Biochemist: A tryptophan on one of the target's strands lies against the nanobody's CDR3 loop. The target is an SRPBCC domain-containing protein from Micrococcales.

Its sequence is: MISMPVTGSTRVEDGVGIVTVTTECSTSLDDLWEAITAPERLARWFGQIQPKDDDAAMYDASLSTGWSGIIRVDLCEPPRVIRATFVDETEPPTVVSAVLAATGNGSQLTIEERGLPTDDLTVYVAGWHAQVDQLVAGLSGATPIEWRPRWEQLRADYRNRPPVQQ

The starting nanobody is: QVQLVESGGGLVQAGGSLRLSCAASGFSISYNAFWWYRQAPGKEREWVAAINYDGGTTWYADSVKGRFTISRDNAKNTVYLQMNSLKPEDTAVYYCNVKRNFPMSPKEEYWGQGTQVTVSA

Backbone model:
């Protein structure tokens, strides 16, 4: 029996929404870093990412989810931390962080997106969970469920969680 | 359930003014850009104006620049189109549109039912 490898949570801080997903991967820390930073690897699970001009911090992005915009890398400490701002012309930017750590049998990935609307965070945590499922499937050679049907399953699951009490 | 409802259309003489409203329900508009479109009989729907999520940037089609002003009131959850110096060629059904698309979400797009603007010579 296989346990679910990706876990997700939501919270609100200072009036903006935050979602976090964490997964364990059987691949090495350096391979995981390449999988989430190299354009040819990102194309397998995340989207088309192309360097912009001579500025190594800026990328044109067309994500598999349909989002298009600019990704600006704000912090990059290989192979452990990357933080980037996702910018389009019309909606507020969001900040995405990825933190990687070695484990005994592989590596761990934690992704956080900050700056989200608070009215339904289940949309966004399910989105990242479904996207990370694609990454994990690709690392193990498995065939992933398509993003949109997986998103629908996961959003229903996140909506059915008991409310957090103080 | 997201809903957009336009109002404020009507019959006006050339040179006159109208103010359209787009009242949103089911979500807070403070995170979204809005668009106005219009469609004259027998023609394709065309873009008129847009406003970004905080009102800091507005865009206009060349045919309406200087005559139309898009604005928003987040406390009333409403977007407006002030139409001045109206011309017969502005006659159309005017539609409010919102698109919601953050990186890890499905694209969502909503339209109102439209409000008729008729400009007589």
């Amino acid at each position: 029996m296989i346990s679910m490898p990706v876990t997700g949570s939501t919270r609100v801080e200072d009036g903006v929404g935050i979602v976090t997903v964490t997964t364990e991967c059987s691949t090495s820390l350096d391979d995981l870093w390449e999988a989430i930073t190299a354009p040819e690897r990102l194309a397998r699970w995340f989207g088309q990412i192309q360097p912009k001009d001579d500025d190594a911090a800026m990328y044109d992005a067309s994500l598999s989810t349909g989002w298009s915009g600019i990704i600006r890398v704000d912090l990059c400490e290989p192979p452990r931390v990357i933080r980037a701002t996702f910018v389009d012309e019309t909606e507020p930017p969001t900040v995405v962080s990825a933190v990687l750590a070695a484990t005994g049998n592989g590596s761990q990935l934690t992704i956080e997106e900050r700056g989200l609307p608070t009215d339904d965070l289940t949309v966004y945590v399910a989105g990242w969970h479904a996207q990370v499922d694609q990454l994990v499937a690709g690392l193990s050679g498995a065939t992933p469920i398509e993003w949109r049907p997986r998103w629908e399953q996961l959003r229903a699951d996140y909506r059915n969680r008991p409310p957090v009490q103080q | 359930q997201v809903q957009l409802v336009e109002s404020g259309g009507g019959l006006v003489q050339a040179g006159g003014s109208l103010r359209l409203s787009c009242a949103a329900s089911g979500f807070s508009i403070s995170y979204n850009a809005f668009w106005w479109y219009r469609q004259a009989p027998g023609k394709e729907r065309e873009w008129v104006a847009a406003i970004n999520y905080d009102g800091g940037t507005t865009w206009y089609a060349d045919s309406v620049k200087g005559r139309f002003t898009i604005s928003r009131d987040n406390a009333k959850n409403t977007v407006y189109l002030q139409m001045n110096s109206l011309k017969p060629e502005d006659t159309a059904v005017y539609y409010c549109n919102v698109k919601r698309n953050f990186p890890m979400s499905p694209k969502e797009e909503y339209w109102g039912q439209g409000t008729q603007v008729t400009v007589s010579a």

Structural biologist: That is target Trp67, numbering each chain sequentially rather than by an antibody scheme. All the structures and binding effects here are computed, not measured in a laboratory.

Biochemist: Take R100L/M104A, in CDR3. Binder Arg100 grazes the target, while Met104 packs against target Phe46, Thr65, Gly127, Trp128 and Gln131. How well does this design bind?

Structural biologist: Far less well than the start, our baseline, the prediction says. Leu100 finds no steady contact, and Ala104 keeps only Gly127 and Trp128. Polar contacts gained elsewhere apparently cannot compensate.

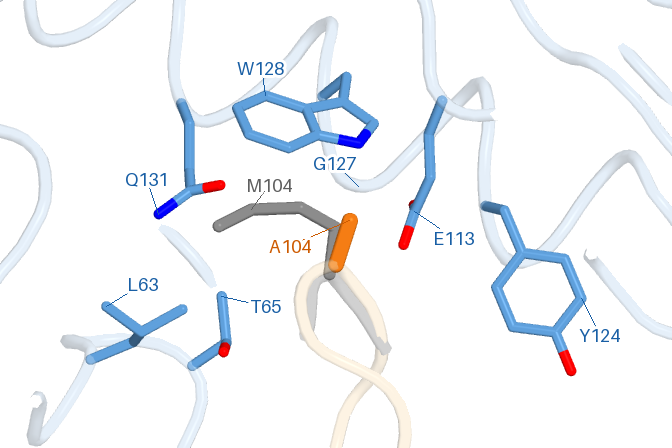
M104A near target Gly127, Trp128 and Gln131, with the old side chain gray, the new one orange and target residues blue. Only one of the repeated predictions is pictured each time, with dashes for its possible hydrogen bonds; only those that persist from model to model count as bonds in the text.

Biochemist: M104A/K107S pairs that alanine with replacing binder Lys107, which rests on target Gly66. The consequence?

Structural biologist: Decline, as modelled. Ser107 just brushes target Thr65, and Ala104 again falls short of Phe46 and Gln131. This partly aromatic patch probably suits a long, flexible, nonpolar side chain.

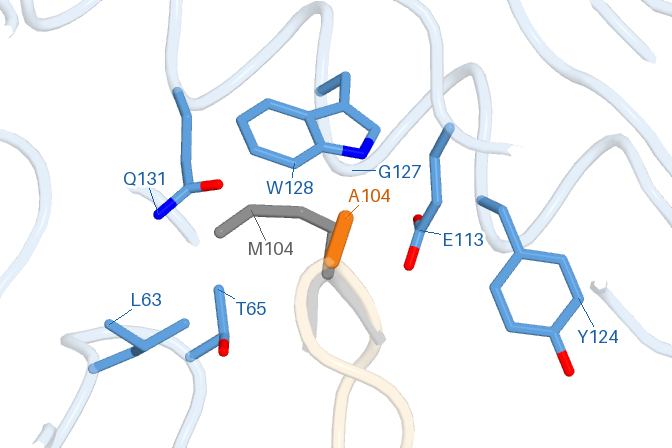
M104A beside target Thr65, Trp128 and Gln131.

Biochemist: In N52H/P106I, binder Asn52 of CDR2 skims target Glu89 and Thr90, and Pro106 lies against target Trp147, Arg148 and Trp151. Upgrade or downgrade?

Structural biologist: A predicted downgrade. Ile106 keeps those partners, but binder Tyr53 loses its backbone hydrogen bond to Thr90. Histidine may disturb its neighbor, or CDR3 may miss proline's rigidity.

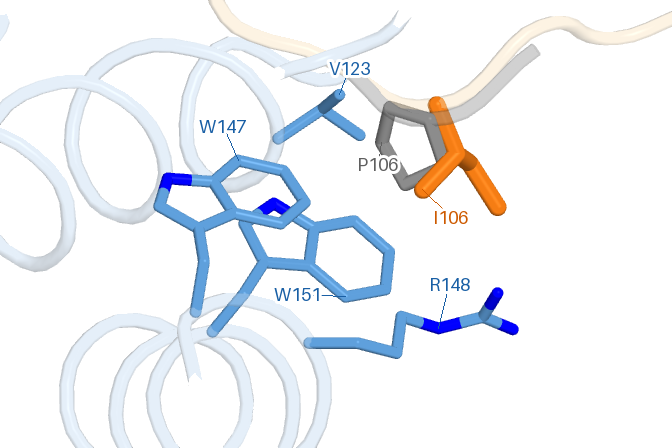
P106I with target Trp147, Arg148 and Trp151.

Biochemist: Is Y31L/N101I likely to strengthen binding? Binder Tyr31, in CDR1, touches target Pro117. Asn101 packs on Trp67 and hydrogen-bonds through its backbone to target Glu91.

Structural biologist: No, it is predicted to weaken it. Leu31 adds target Pro92, but Ile101 hardly meets Trp67 and loses the hydrogen bond. Branching so near the backbone may fit poorly there.

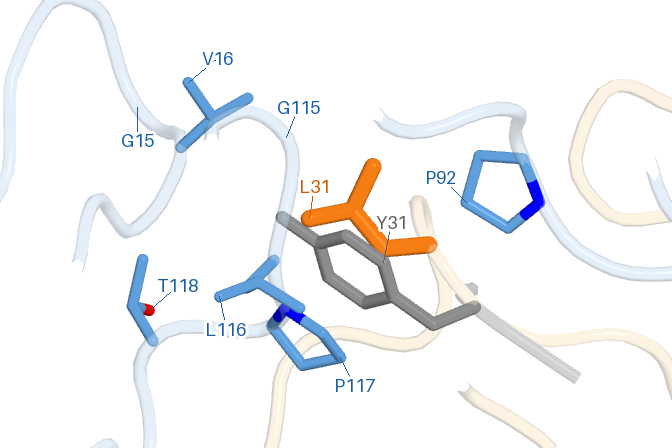
Y31L near target Pro92, Leu116 and Pro117.

Biochemist: K99F/N101K replaces the same asparagine, plus binder Lys99, which only grazes target Glu91. What is the expected outcome?

Structural biologist: Greatly diminished binding is expected. Phe99 gains nothing. Lys101 forms a salt bridge with target Asp88 but gives up Trp67 and the Glu91 bond, perhaps a poor trade. Either edit could be responsible.

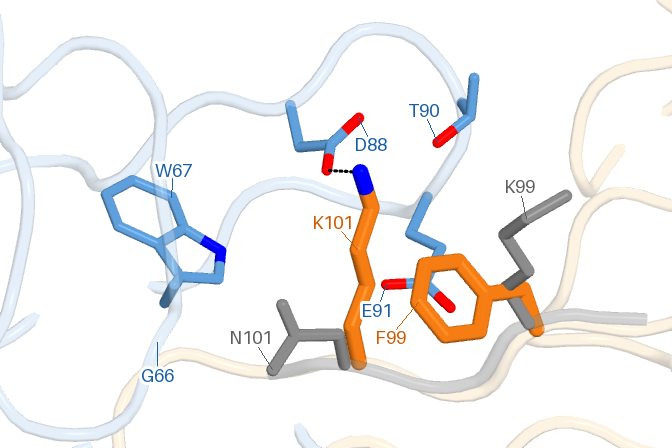
N101K/K99F with target Trp67, Asp88 and Glu91.

Biochemist: In Y31T/Y53P, binder Tyr31 touches target Pro117, while Tyr53 covers target Thr90, Glu91 and Pro92 and makes that backbone bond. How does it fare?

Structural biologist: Much worse, computationally. Thr31 exchanges Pro117 for Pro92, and Pro53 scarcely reaches the loop, losing the bond. The target's prolines probably favor broad rings to lie against.

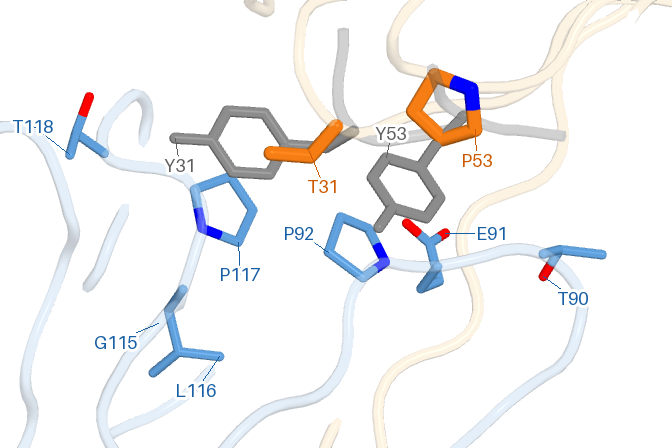
Y31T/Y53P near target Thr90, Pro92 and Pro117.

Biochemist: What about F27H/P103F? Binder Phe27 skims target Asp119. Pro103 packs on target Trp67 and Phe86, with a backbone bond to Thr65. One word?

Structural biologist: Decline, by prediction. Yet His27 hydrogen-bonds to Asp119, and Phe103 adds target Leu63, Val96, Glu113 and Trp128. Binder Met104 slips off Thr65, so the ring may crowd the pocket.

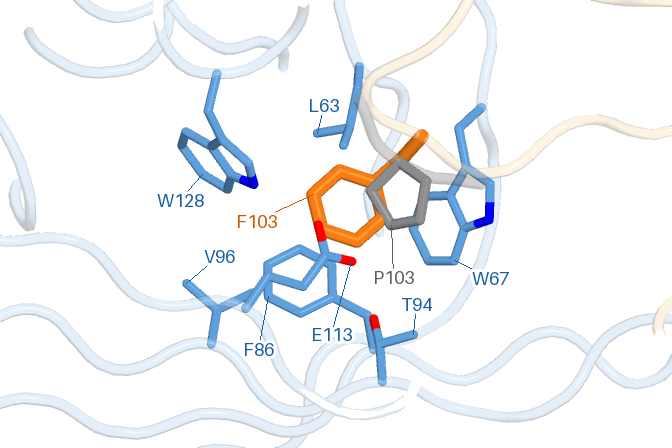
P103F among target Leu63, Trp67, Phe86 and Trp128.

Biochemist: P103N/P106W replaces both CDR3 prolines, one against target Trp67 and Phe86, the other against Trp147, Arg148 and Trp151. Which way does it go?

Structural biologist: A large predicted downgrade. The binder cannot be placed with confidence, so there are no contacts to interpret. Losing both prolines might loosen the loop.

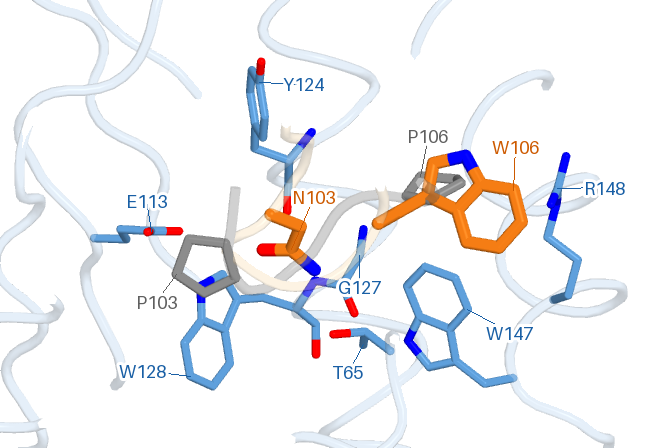
P103N/P106W laid onto the earlier design's pose, near target Thr65, Trp128 and Trp147.

Biochemist: Does Y31F/P103L help? Again, binder Tyr31 touches target Pro117, and Pro103 touches Trp67 and Phe86.

Structural biologist: Yes, binding is predicted to improve, and this becomes the baseline. Phe31, lacking the hydroxyl, adds target Val16, Pro92 and Leu116. Leu103 adds Leu63 and Glu113 and keeps the Thr65 bond. Both plausibly bury more nonpolar surface, though their shares can't be separated.

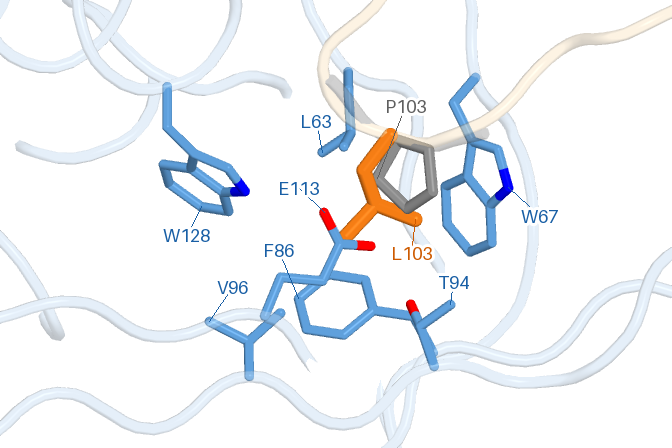
P103L among target Leu63, Trp67, Phe86 and Glu113.

Biochemist: Now F102L/L103M. Binder Phe102 sits among target Glu91, Pro92, Leu116, Pro117 and Tyr124, with Leu103 in its pocket next door. What should we expect?

Structural biologist: Weaker predicted binding. Met103 keeps leucine's partners, but Leu102 loses Pro92 and Leu116, and binder Phe31 leaves target Val16. The ring at 102 probably holds this hydrophobic cluster together.

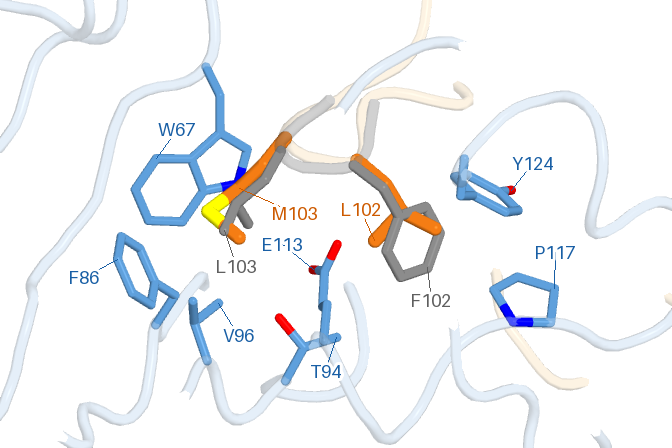
L103M/F102L near target Trp67, Phe86, Pro117 and Tyr124.

Biochemist: In this baseline, binder Asn32 grazes target Glu91 and Asn101 bonds to it through the backbone. How well does N32H/N101K bind?

Structural biologist: Better, according to the model, so both edits carry forward. His32 packs on target Pro117. Lys101 keeps the Glu91 bond, lies along target Gly66 and Trp67, and hydrogen-bonds to Thr65's backbone. It sat differently alongside Phe99, so its value probably depends on its surroundings.

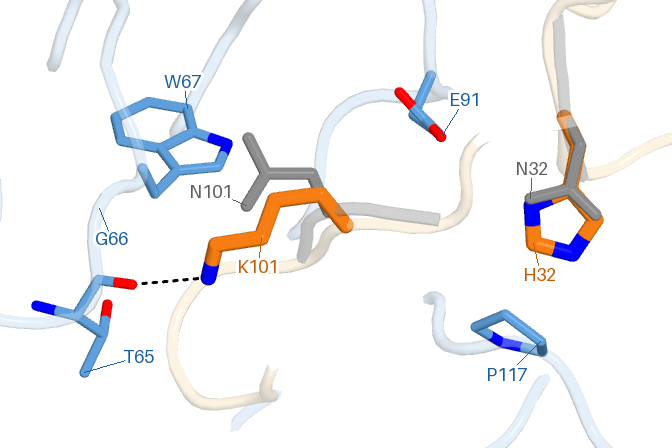
N101K/N32H with target Thr65, Trp67, Glu91 and Pro117.

Biochemist: With F31W/N52G, binder Phe31 starts on target Val16, Pro92, Leu116 and Pro117, and Asn52 now rests on Thr90. Your verdict?

Structural biologist: Decline, as computed. Trp31 loses Pro92 and Gly52 has no steady contact. Thr90's backbone bond shifts from binder Tyr53 to Ala33, and binder Arg100 loses the salt bridge it has with target Asp119 in the baseline. The loops seem to settle differently.

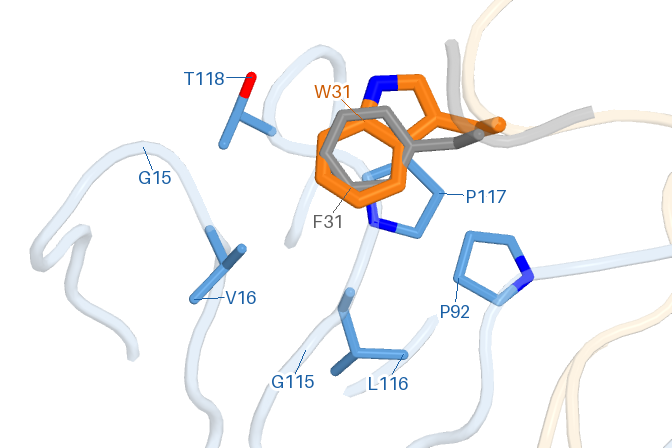
F31W near target Val16, Leu116 and Pro117.

Biochemist: In L103F/S105L, binder Leu103 contacts target Leu63, Trp67, Phe86 and Glu113, and Ser105 touches Tyr124. Is that a step up or down?

Structural biologist: A long step down in predicted binding. Phe103 adds target Phe46, Val96 and Trp128, and Leu105 adds Val123. But binder Arg100 loses Asp119 and comes near target Arg155, a like charge. The extra bulk may push the binder out of position.

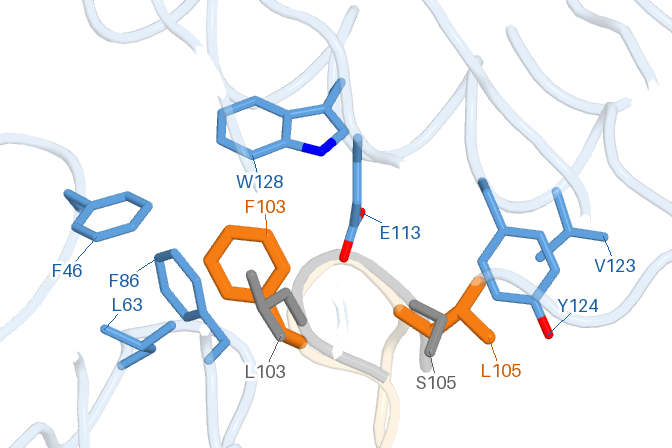
L103F/S105L with target Phe46, Val123, Tyr124 and Trp128.

Biochemist: Could F102L/M104D strengthen binding? Binder Phe102 occupies the cluster around target Pro92 and Leu116, and Met104 lies on Phe46, Gly127, Trp128 and Gln131.

Structural biologist: No, the model has it far weaker. Leu102 loses Pro92, Thr94 and Leu116 on the target. Asp104 sits against target Tyr124 and Trp128, close to Glu113, so it probably pays both for shedding water and for charge repulsion.

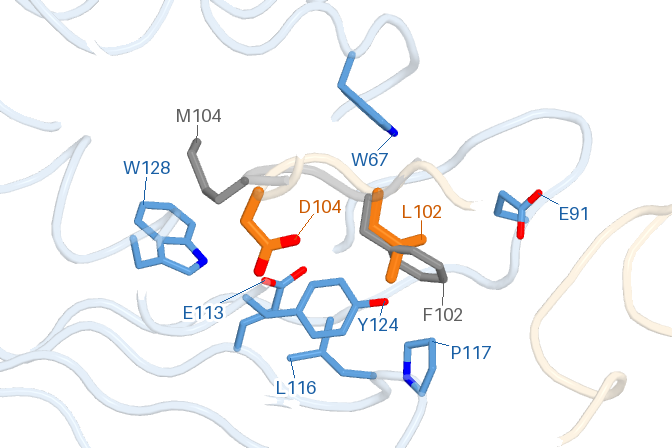
M104D/F102L near target Glu113, Leu116, Tyr124 and Trp128.

Biochemist: Y53L/L103H takes binder Tyr53 from the target's Thr90 loop and Leu103 from the pocket by Trp67 and Phe86. What is the forecast?

Structural biologist: Sharply reduced binding is predicted. Leu53 loses Thr90 and its backbone bond, and binder Ala33 and Asn52 leave Thr90 too. His103 hydrogen-bonds to target Glu113, but a polar ring may suit this mostly greasy pocket poorly.

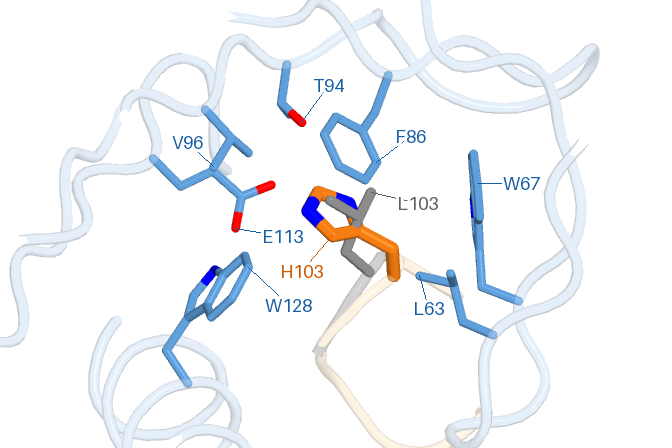
L103H among target Trp67, Phe86 and Glu113.

Biochemist: And N52Q/L103F, with binder Asn52 on target Thr90 and Leu103 in that same pocket? How well does it bind?

Structural biologist: Far less well, in the prediction. Gln52 bonds to target Glu89's backbone and Phe103 reaches Val96 and Trp128, but binder Arg100 loses Asp119 and Lys101 loses Thr65. Phenylalanine at 103 keeps coinciding with losses elsewhere, which suggests it is too large, though it always comes with another edit.

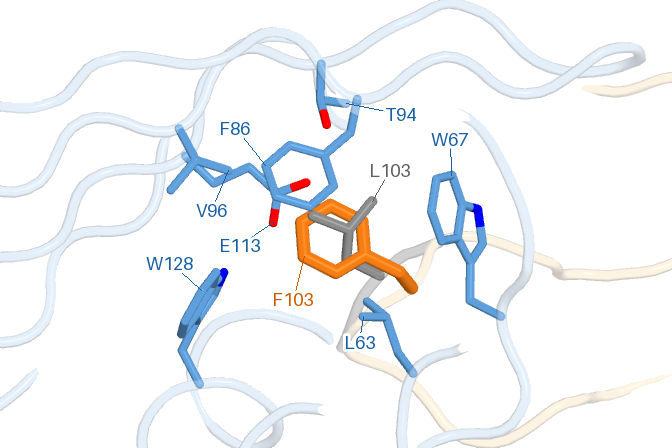
L103F among target Phe86, Val96 and Trp128.

Biochemist: F31M/Y53Q replaces the binder's rings on either side of target Pro92, one reaching Val16 and the other Thr90. In a word?

Structural biologist: Decline, and a steep predicted one. Met31 loses Val16, while Gln53 keeps only Pro92 and forfeits the backbone bond. Flexible chains probably cover these surfaces less well than flat rings.

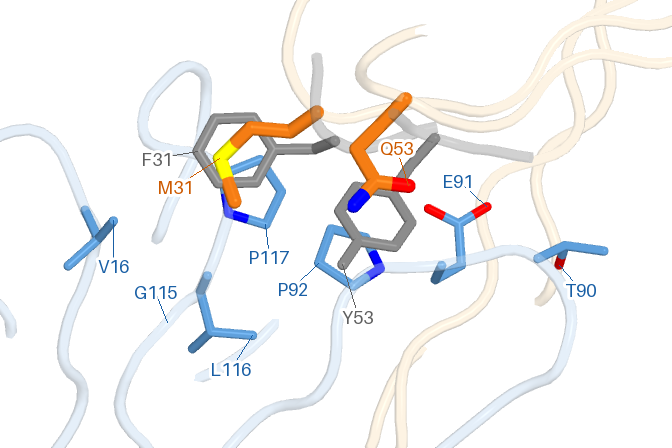
F31M/Y53Q near target Val16, Thr90 and Pro92.

Biochemist: In N52K/Y53S, both old binder residues pack on target Thr90, and Tyr53 also covers Glu91 and Pro92. Upgrade or downgrade?

Structural biologist: A modelled downgrade. Lys52 merely brushes target Glu89 and Thr90, without a salt bridge, and Ser53 retains only Pro92. Every replacement for Tyr53 loses the backbone bond, so its ring probably helps align the two backbones.

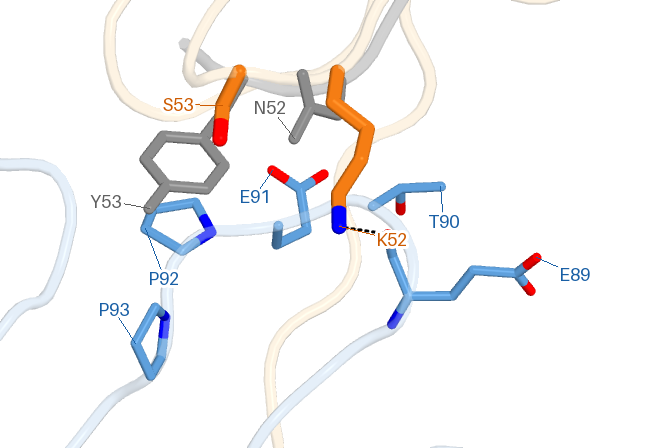
Y53S/N52K beside target Glu89, Thr90 and Pro92.

Biochemist: Which design comes out best overall?

Structural biologist: The one carrying Y31F/N32H/N101K/P103L, predicted to bind far better than the start, with a confidently modelled interface.

Its sequence is: QVQLVESGGGLVQAGGSLRLSCAASGFSISFHAFWWYRQAPGKEREWVAAINYDGGTTWYADSVKGRFTISRDNAKNTVYLQMNSLKPEDTAVYYCNVKRKFLMSPKEEYWGQGTQVTVSA

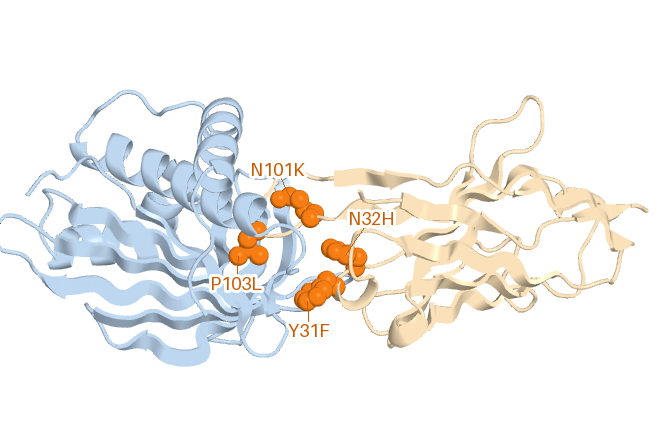
The final complex, with the target pale blue, the binder pale orange and side chains that differ from the start as orange spheres.

Biochemist: So what does this target want from a binder?

Structural biologist: The predictions favor a nonpolar CDR3 core of the right size: Phe102 between target Pro92, Leu116 and Tyr124, Leu103 against Trp67 and Phe86, Met104 by Phe46 and Trp128, and Pro106 against Trp147 and Trp151. Beside it, binder Arg100 pairs with target Asp119, and Lys101 reaches Thr65's backbone. Outside CDR3, they favor rings at binder Phe31 and His32 near target Pro117, and Asn52 with Tyr53 on the Thr90 loop.

They disfavor shrinking 102 or 104, an acid near target Glu113, bulky or polar rings at 103, and replacing Tyr53. Since the edits come in pairs, each preference is an inference, but extra contacts repeatedly fail to raise predicted binding when existing hydrogen bonds or the salt bridge are lost.